User: The target is large subunit ribosomal protein L7A from Eubacteriaceae.

Target sequence: MLNKLGCSKNRVVGFKQTRKAIQEGRAKVVFLAKDVEKNLLEKIEELCKINNVELIYITTMKELGKACNIDVKAACAALIYDK

Starting nanobody sequence: QVQLQESGGGLVQAGGSLRLSCAASGSITDKNAAGWYRQAPGKQREFVAISFKDISVYAGSVKGRFTISRDNAKNTVYLQMNSLEPEDTAVYYCNVQRGRDDYWGQGTQVTVSA

Backbone model:
């Protein structure tokens, strides 16, 4: 499976979709921008830890949005397993 | 604290290849994400590639042309850049993460001529 953050078929973007993917066991790896609000940062970190999901940081929301090939900033994203 | 030194940049013609190296002053383990970002003049810095354990992720603009690799025994991260295009012209920065902490190199210039 190709790990493509810029391909919408293989990933979700945003807090609600990322949390859902983590909780449903669909998240292969989570990307988290470090310039998000502290509470959001800690929530995603805790979700990944509890659910044994790998977490990679991206420096800013601008950079994560660009990596996801979207025109807006992104706080977090997840690559999802192919089902 | 980790210090990073990039090397391998230079001037190359379109279609050419370069291999960037990033030497770290401290240990890089499987728990450390390491990657490359780039910034062209007058543009925002953008993500290029990141390696974490057995996962490699690339920006769409470089997928299939660039390959990130790492050698933890040598504390070194590599970026093999093939089929270079003028739009790849930028300063390339190495990044290593330890938890929430980012460590950055000073950058190496890559210039691709038409």
């Amino acid at each position: 499976m190709l790990n493509k953050l810029g391909c919408s078929k293989n990933r979700v973007v945003g807090f609600k979709q990322t949390r859902k993917a983590i909780q449903e066991g669909r998240a292969k790896v989570v990307f988290l921008a470090k310039d998000v609000e502290k509470n959001l940062l800690e929530k995603i970190e805790e979700l990944c830890k509890i659910n044994n999901v790998e977490l990679i940081y991206i420096t800013t929301m601008k950079e994560l949005g660009k990596a996801c090939n979207i025109d807006v900033k992104a706080a977090c994203a997840a690559l999802i397993y192919d089902k | 604290q980790v210090q990073l030194q990039e090397s391998g940049g230079g001037l190359v013609q379109a279609g050419g290849s370069l291999r960037l190296s990033c030497a770290a002053s401290g240990s890089i383990t499987d728990k450390n994400a390491a990657g490359w970002y780039r910034q062209a003049p007058g543009k925002q810095r953008e993500f290029v590639a990141i390696s974490f354990k057995d996962i490699s992720v690339y920006a769409g603009s470089v997928k299939g042309r660039f390959t990130i690799s790492r050698d933890n025994a040598k504390n070194t991260v590599y970026l093999q850049m093939n089929s270079l295009e003028p739009e790849d012209t930028a300063v390339y920065y190495c990044n290593v993460q330890r938890g929430r902490d980012d460590y950055w190199g000073q950058g190496t210039q890559v210039t691709v001529s038409a």

Advisor: All structures here are computed models, and every effect on binding is predicted from them rather than measured.

User: Numbering each chain sequentially, what does the swap Asp102Lys in the nanobody's CDR3 do?

Advisor: Predicted affinity decreases sharply. Asp102 forms a salt bridge with target Lys34, whereas the variant has no reliable bound pose. Putting one positive charge beside another probably turns attraction into repulsion. The starting design remains the template, the best design so far, on which the next swap is made.

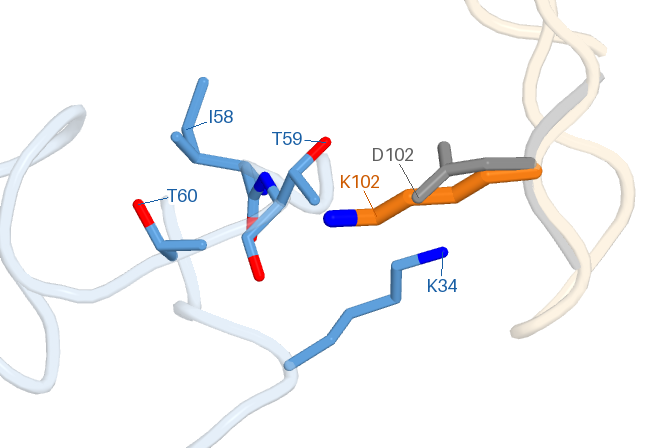
Asp102Lys laid onto the template's pose, with the old side chain gray, the new one orange, and target Lys34, Ile58, Thr59 and Thr60 blue. Here and below, any dashes link polar atoms that lie close in one sampled model; the discussion ignores those that don't recur across predictions.

User: What about Ser56Asn, in CDR2?

Advisor: It scores about level with the template and is not kept. Ser56 only grazes target Asn3, and the slightly longer asparagine finds no lasting partner.

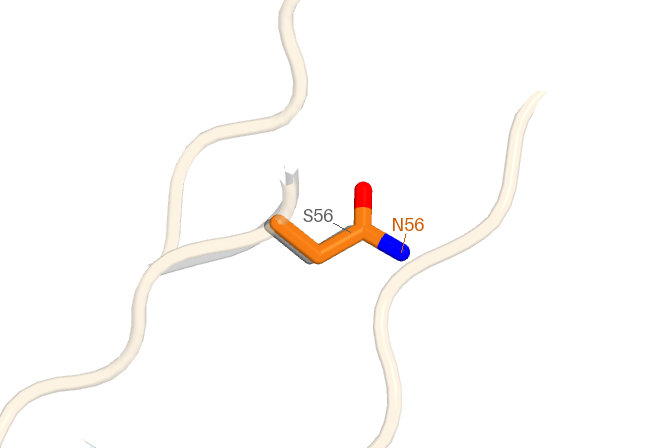
Ser56Asn, with no target residue close enough to draw.

User: And a hydrophobic side chain there, Ser56Leu?

Advisor: Predicted affinity is essentially unchanged, so serine stays. Leucine extends the faint contact with target Asn3 to Met1 and Leu2, but apparently buries too little surface to matter.

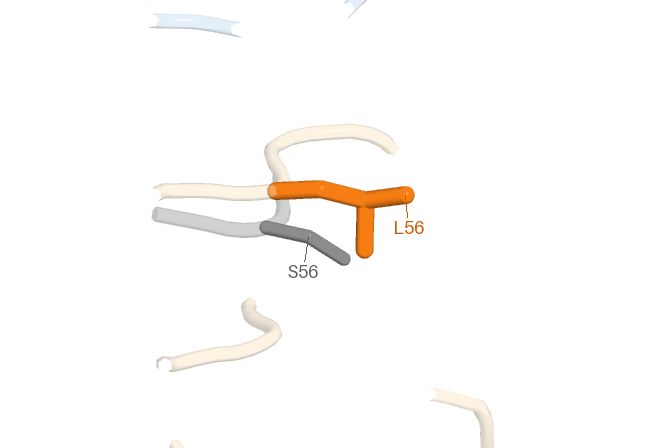
Ser56Leu, with no target residue within drawing range.

User: How does Thr29Ser in CDR1 fare?

Advisor: The variant is expected to bind about as well as the template, which stands. Neither residue makes steady contact with the target, so the missing methyl group seems unimportant.

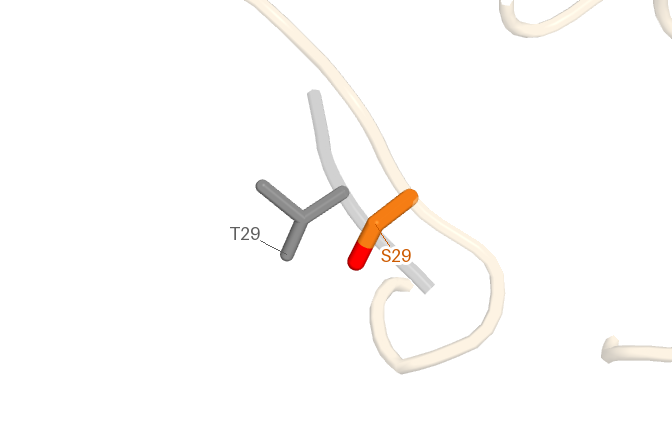
Thr29Ser, with no target residue near enough to show.

User: What happens with Asp101Ala in CDR3?

Advisor: It scores about the same and is not adopted. Aspartate and alanine both just brush target Lys34. This charge appears dispensable, while the binder's neighboring Asp102 supplies the actual salt bridge.

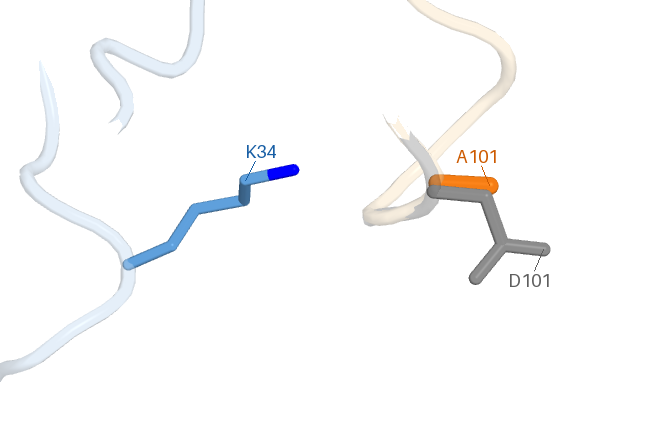
Asp101Ala beside target Lys34.

User: Back in CDR2, what does Ser56His do?

Advisor: Predicted affinity holds steady, and so does the template. Where serine grazes target Asn3, the histidine ring skims Met1, Leu2 and Asn3 without settling against them.

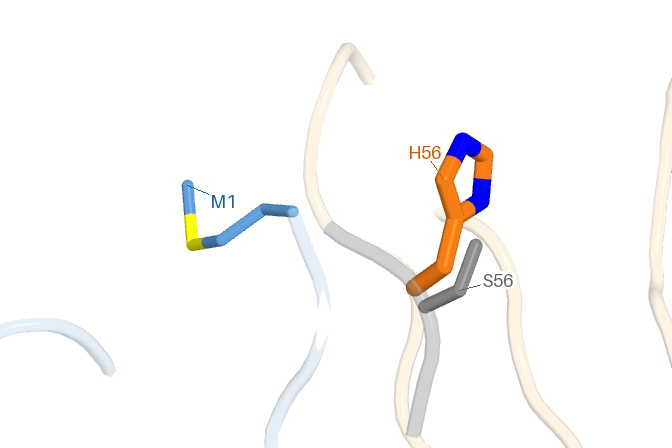
Ser56His near target Met1.

User: This round combines Ile55Glu and Tyr58Leu in CDR2 with Asp102Asn in CDR3. What is the result?

Advisor: The variant scores far below the template and is dropped. In the template, Ile55 rests against target Val29, Tyr58 grazes target Asn3, and Asp102 pairs with target Lys34. The variant cannot be placed with confidence. A charge against valine and the loss of a salt bridge are both plausible costs, but no single swap can be blamed.

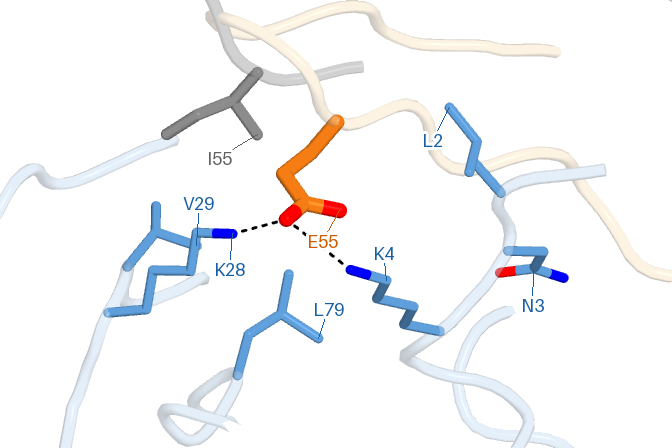
Ile55Glu among target Leu2, Asn3, Lys4, Lys28, Val29 and Leu79.

User: How about Phe52Leu and Ile55Leu in CDR2, with Gln97Arg in CDR3?

Advisor: This is expected to be a much weaker binder, so the template is unchanged. Beforehand, Phe52 lies against target Glu54 and Ile56, and Ile55 against target Val29, while Gln97 touches target Tyr57 and hydrogen-bonds to its backbone. Afterward, no dependable pose emerges. A long, charged arginine may not fit glutamine's site, though this round does not separate the swaps.

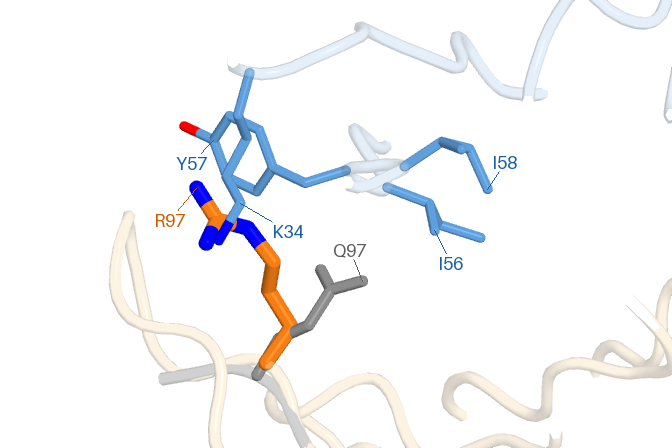
Gln97Arg laid onto the template's pose, with target Lys34, Ile56, Tyr57 and Ile58.

User: What does Tyr58Ser in CDR2 do?

Advisor: Predicted affinity increases greatly, and this becomes the template. Tyrosine hardly reaches target Asn3, but Ser58 sits against target Leu2 and forms backbone-to-backbone hydrogen bonds with Asn3 and Leu5. Binder Ile50, Ile55 and Val57 also gain contacts with target Phe31, Glu54 and Leu79, respectively. Removing the bulky ring probably lets CDR2 and the target's N-terminal segment come close enough to pair their main chains.

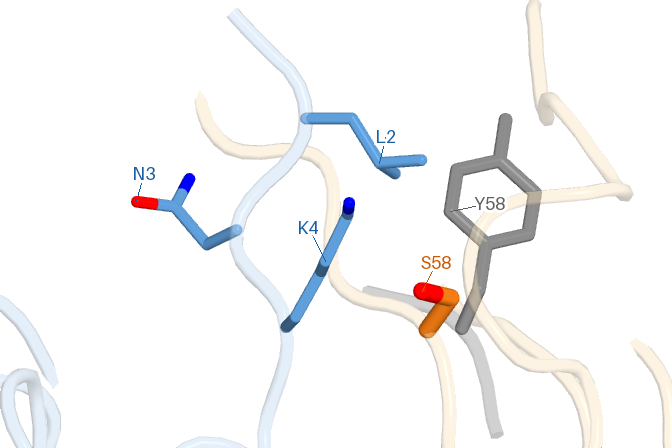
Tyr58Ser beside target Leu2, Asn3 and Lys4.

User: How does the CDR1 swap Thr29Ser behave on this template?

Advisor: Again it scores about level and is left out. Position 29 still has no steady target contact with either side chain.

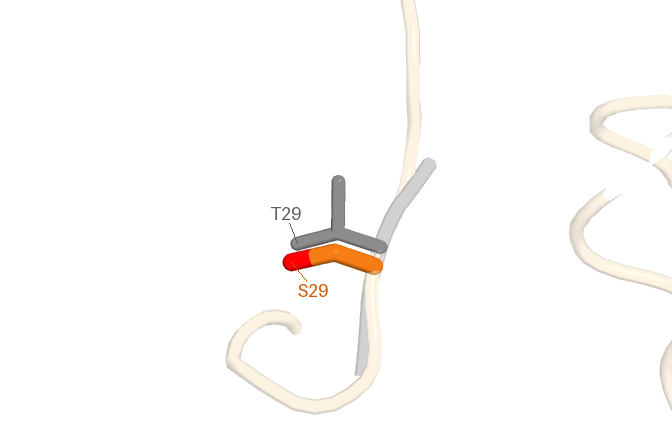
Thr29Ser, with no target residue close enough to appear.

User: What about Asp30Ser in CDR1, together with Phe52His and Ile55Leu in CDR2?

Advisor: The combination scores above the template, and all three swaps carry forward. His52 keeps phenylalanine's packing against target Glu54 and Ile56 and adds a hydrogen bond to Glu54, which a phenyl ring cannot offer. Leu55 retains isoleucine's contacts with target Val29 and Glu54 and also reaches Lys28. Position 30 has no steady contact before or after, and binder Gln44 loses a hydrogen bond to target Lys62. The contacts point toward CDR2, but no swap is isolated as the cause.

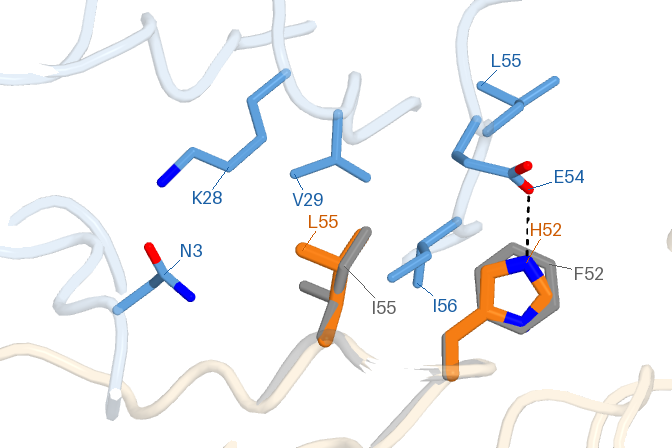
Ile55Leu and Phe52His with target Asn3, Lys28, Val29, Glu54, Leu55 and Ile56.

User: And Lys53Glu, also in CDR2?

Advisor: Predicted affinity decreases, so lysine stays. Both side chains lie against target Glu54, but only lysine forms a salt bridge with it. Placing two carboxylates together probably adds to the cost.

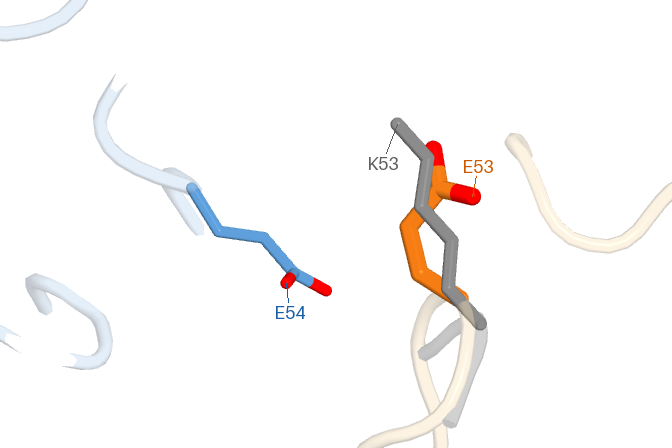
Lys53Glu next to target Glu54.

User: What does Ser56Leu do in the current CDR2?

Advisor: This time it is expected to be a stronger binder, and it becomes the template. Ser56 by now hydrogen-bonds through its backbone to target Asn3. Leucine preserves that bonding and adds hydrophobic packing against target Leu2, although binder Phe47 and Val57 lose contact with target Leu5, and binder Ile50 with target Phe31. The same swap is neutral on the starting design, so the backbone pairing that arrives with Ser58 may be what brings leucine within useful reach.

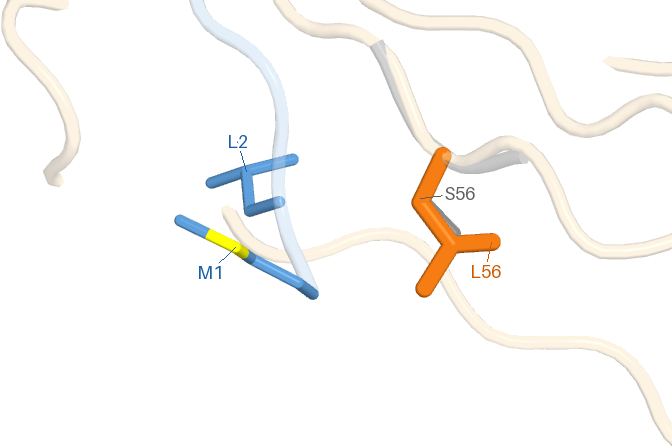
Ser56Leu beside target Met1 and Leu2.

User: How does Arg100Lys in CDR3 compare?

Advisor: It scores below the template and is set aside. Lysine keeps the backbone hydrogen bond to target Lys34, the salt bridge with Glu45 and the contact with Tyr57, but no longer reaches Leu41. Charge alone seems insufficient here, as arginine's length and flat guanidinium group cover more of this patch.

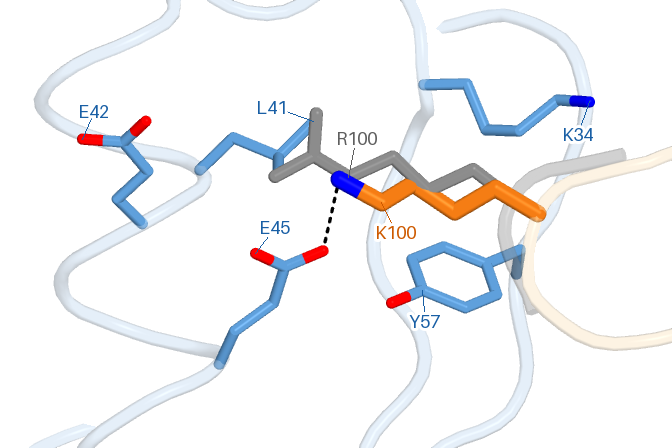
Arg100Lys with target Lys34, Leu41, Glu42, Glu45 and Tyr57.

User: What if Ser58Tyr restores the original CDR2 residue?

Advisor: Predicted affinity decreases steeply, and serine stays. Tyrosine still touches target Leu2 but loses the backbone pairing with Asn3 and Leu5. Binder Leu56 also gives up its packing against target Leu2 and its main-chain pairing with Asn3, and binder Tyr37 loses a hydrogen bond to target Thr59. This supports the idea that the ring holds the chains apart.

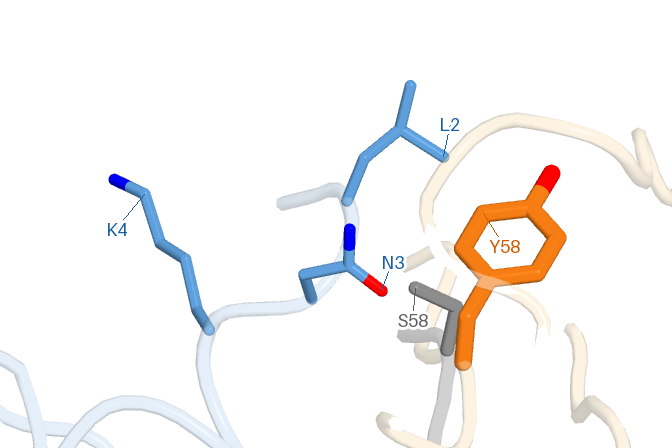
Ser58Tyr beside target Leu2, Asn3 and Lys4.

User: What comes of Leu56Ile in CDR2?

Advisor: It scores far below the template, which keeps leucine. Isoleucine maintains the backbone bonding to target Asn3 but loses the packing against Leu2. Binder Ser58 loses its backbone bond to target Leu5, while binder Ala59 and Gly60 lose their hold on target Ala67. Isoleucine branches closer to the backbone than leucine, which may shift this whole stretch.

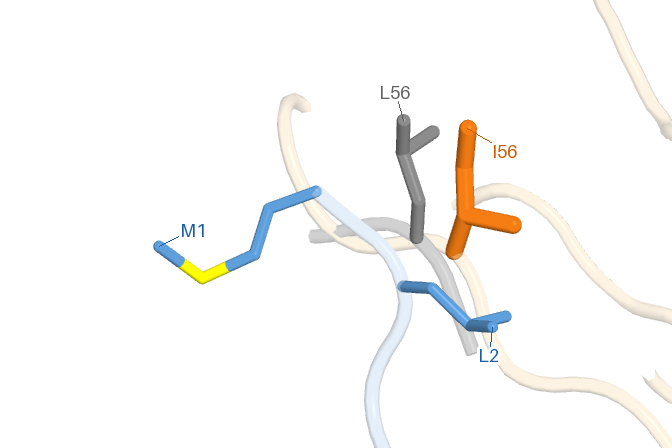
Leu56Ile near target Met1 and Leu2.

User: And Ala59Leu, at the end of CDR2?

Advisor: A much weaker binder is expected, so alanine is retained. Either residue touches target Ala67, but with leucine the backbone bonds from binder Ser58 to target Leu5 and from binder Gly60 to target Ala67 disappear. The larger side chain probably acts as a wedge.

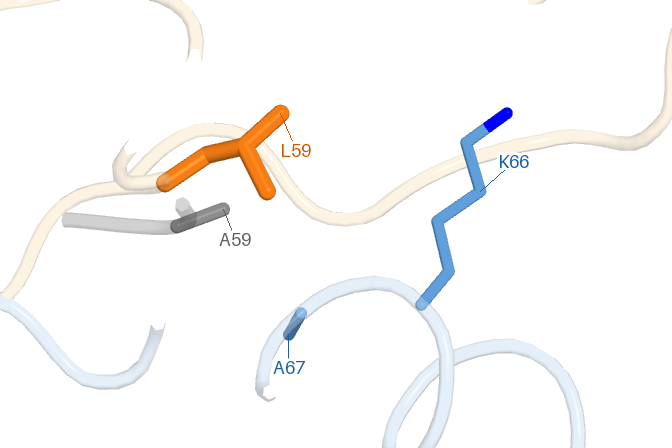
Ala59Leu beside target Lys66 and Ala67.

User: What happens when His52Phe, Leu55Ile and Ser58Tyr are made together in CDR2?

Advisor: Predicted affinity decreases greatly, and none is kept. Position 52 loses its hydrogen bond to target Glu54, position 55 holds only target Val29, and position 58 trades its packing and backbone pairing for a faint touch on target Asn3. Binder Glu46, Ile50 and Leu56 lose packing against target Lys66, Ile56 and Leu2, respectively. New contacts from binder Val57 to target Leu5 and binder Lys63 to target Asn3 do not compensate. Ser58Tyr is very costly alone, so the share of the other swaps is unclear.

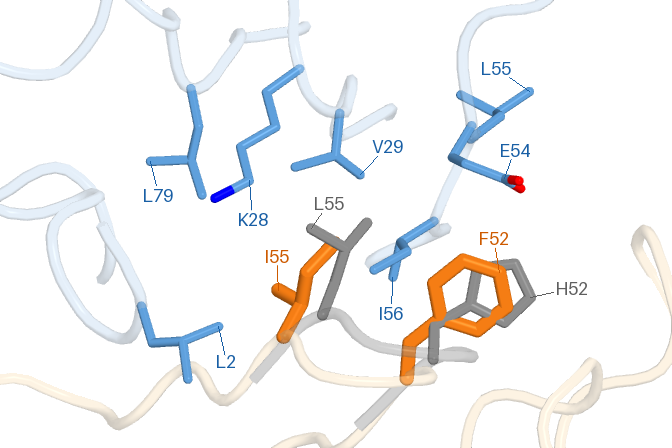
Leu55Ile and His52Phe with target Leu2, Lys28, Val29, Glu54, Leu55, Ile56 and Leu79.

User: What does Gln97Tyr in CDR3 do?

Advisor: The variant scores far below the template and is discarded. Gln97 lies against target Tyr57 and hydrogen-bonds to its backbone, whereas the variant yields no trustworthy pose. A rigid aromatic ring probably cannot reproduce the slender amide's fit.

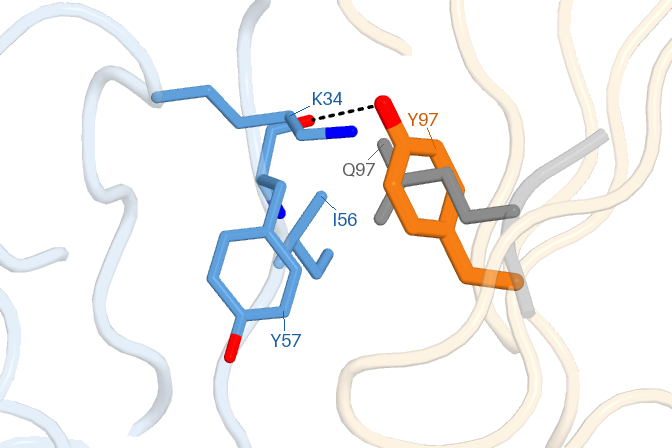
Gln97Tyr with target Lys34, Ile56 and Tyr57.

User: Which design is best overall?

Advisor: The template carrying Asp30Ser, Phe52His, Ile55Leu, Ser56Leu and Tyr58Ser. It is expected to be a much stronger binder than the starting nanobody, and its interface is modelled with confidence.

Final sequence: QVQLQESGGGLVQAGGSLRLSCAASGSITSKNAAGWYRQAPGKQREFVAISHKDLLVSAGSVKGRFTISRDNAKNTVYLQMNSLEPEDTAVYYCNVQRGRDDYWGQGTQVTVSA

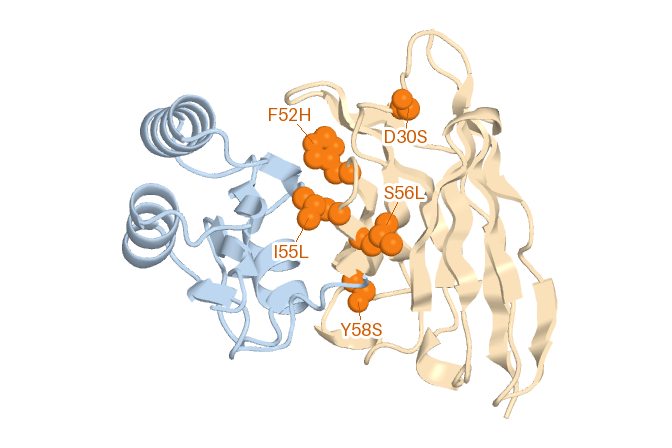
The whole final complex, with the target pale blue, the binder pale orange, and side chains that differ from the start as orange spheres.

User: So what does this target want from a binder?

Advisor: The predictions favor a CDR2 that pairs its backbone with the target's N-terminal Asn3 and Leu5. That goes with a small serine at binder position 58, leucine at 56 against target Leu2, and alanine at 59, which seems to let binder Gly60 bond to target Ala67. Around target Glu54, they favor lysine at 53 for its charge and, as part of a combined swap, a hydrogen-bonding histidine at 52 and a hydrophobic leucine at 55.

In CDR3, they favor Gln97 for the backbone of target Tyr57, Arg100 for target Leu41 and Glu45, and Asp102 for target Lys34. The modelled interface also includes hydrophobic packing by binder Phe47, Ile50 and Val57, hydrogen bonding from binder Tyr37 to target Thr59, and salt bridges from binder Arg45 and Glu46 to target Glu63 and Lys66, though no swap tests these.

On the binder, the predictions disfavor reversed charges at 53 or 102, tyrosine at 58 or 97, isoleucine at 56, leucine at 59 and lysine at 100. Near the paired backbones, they favor side chains that leave the two chains room to meet.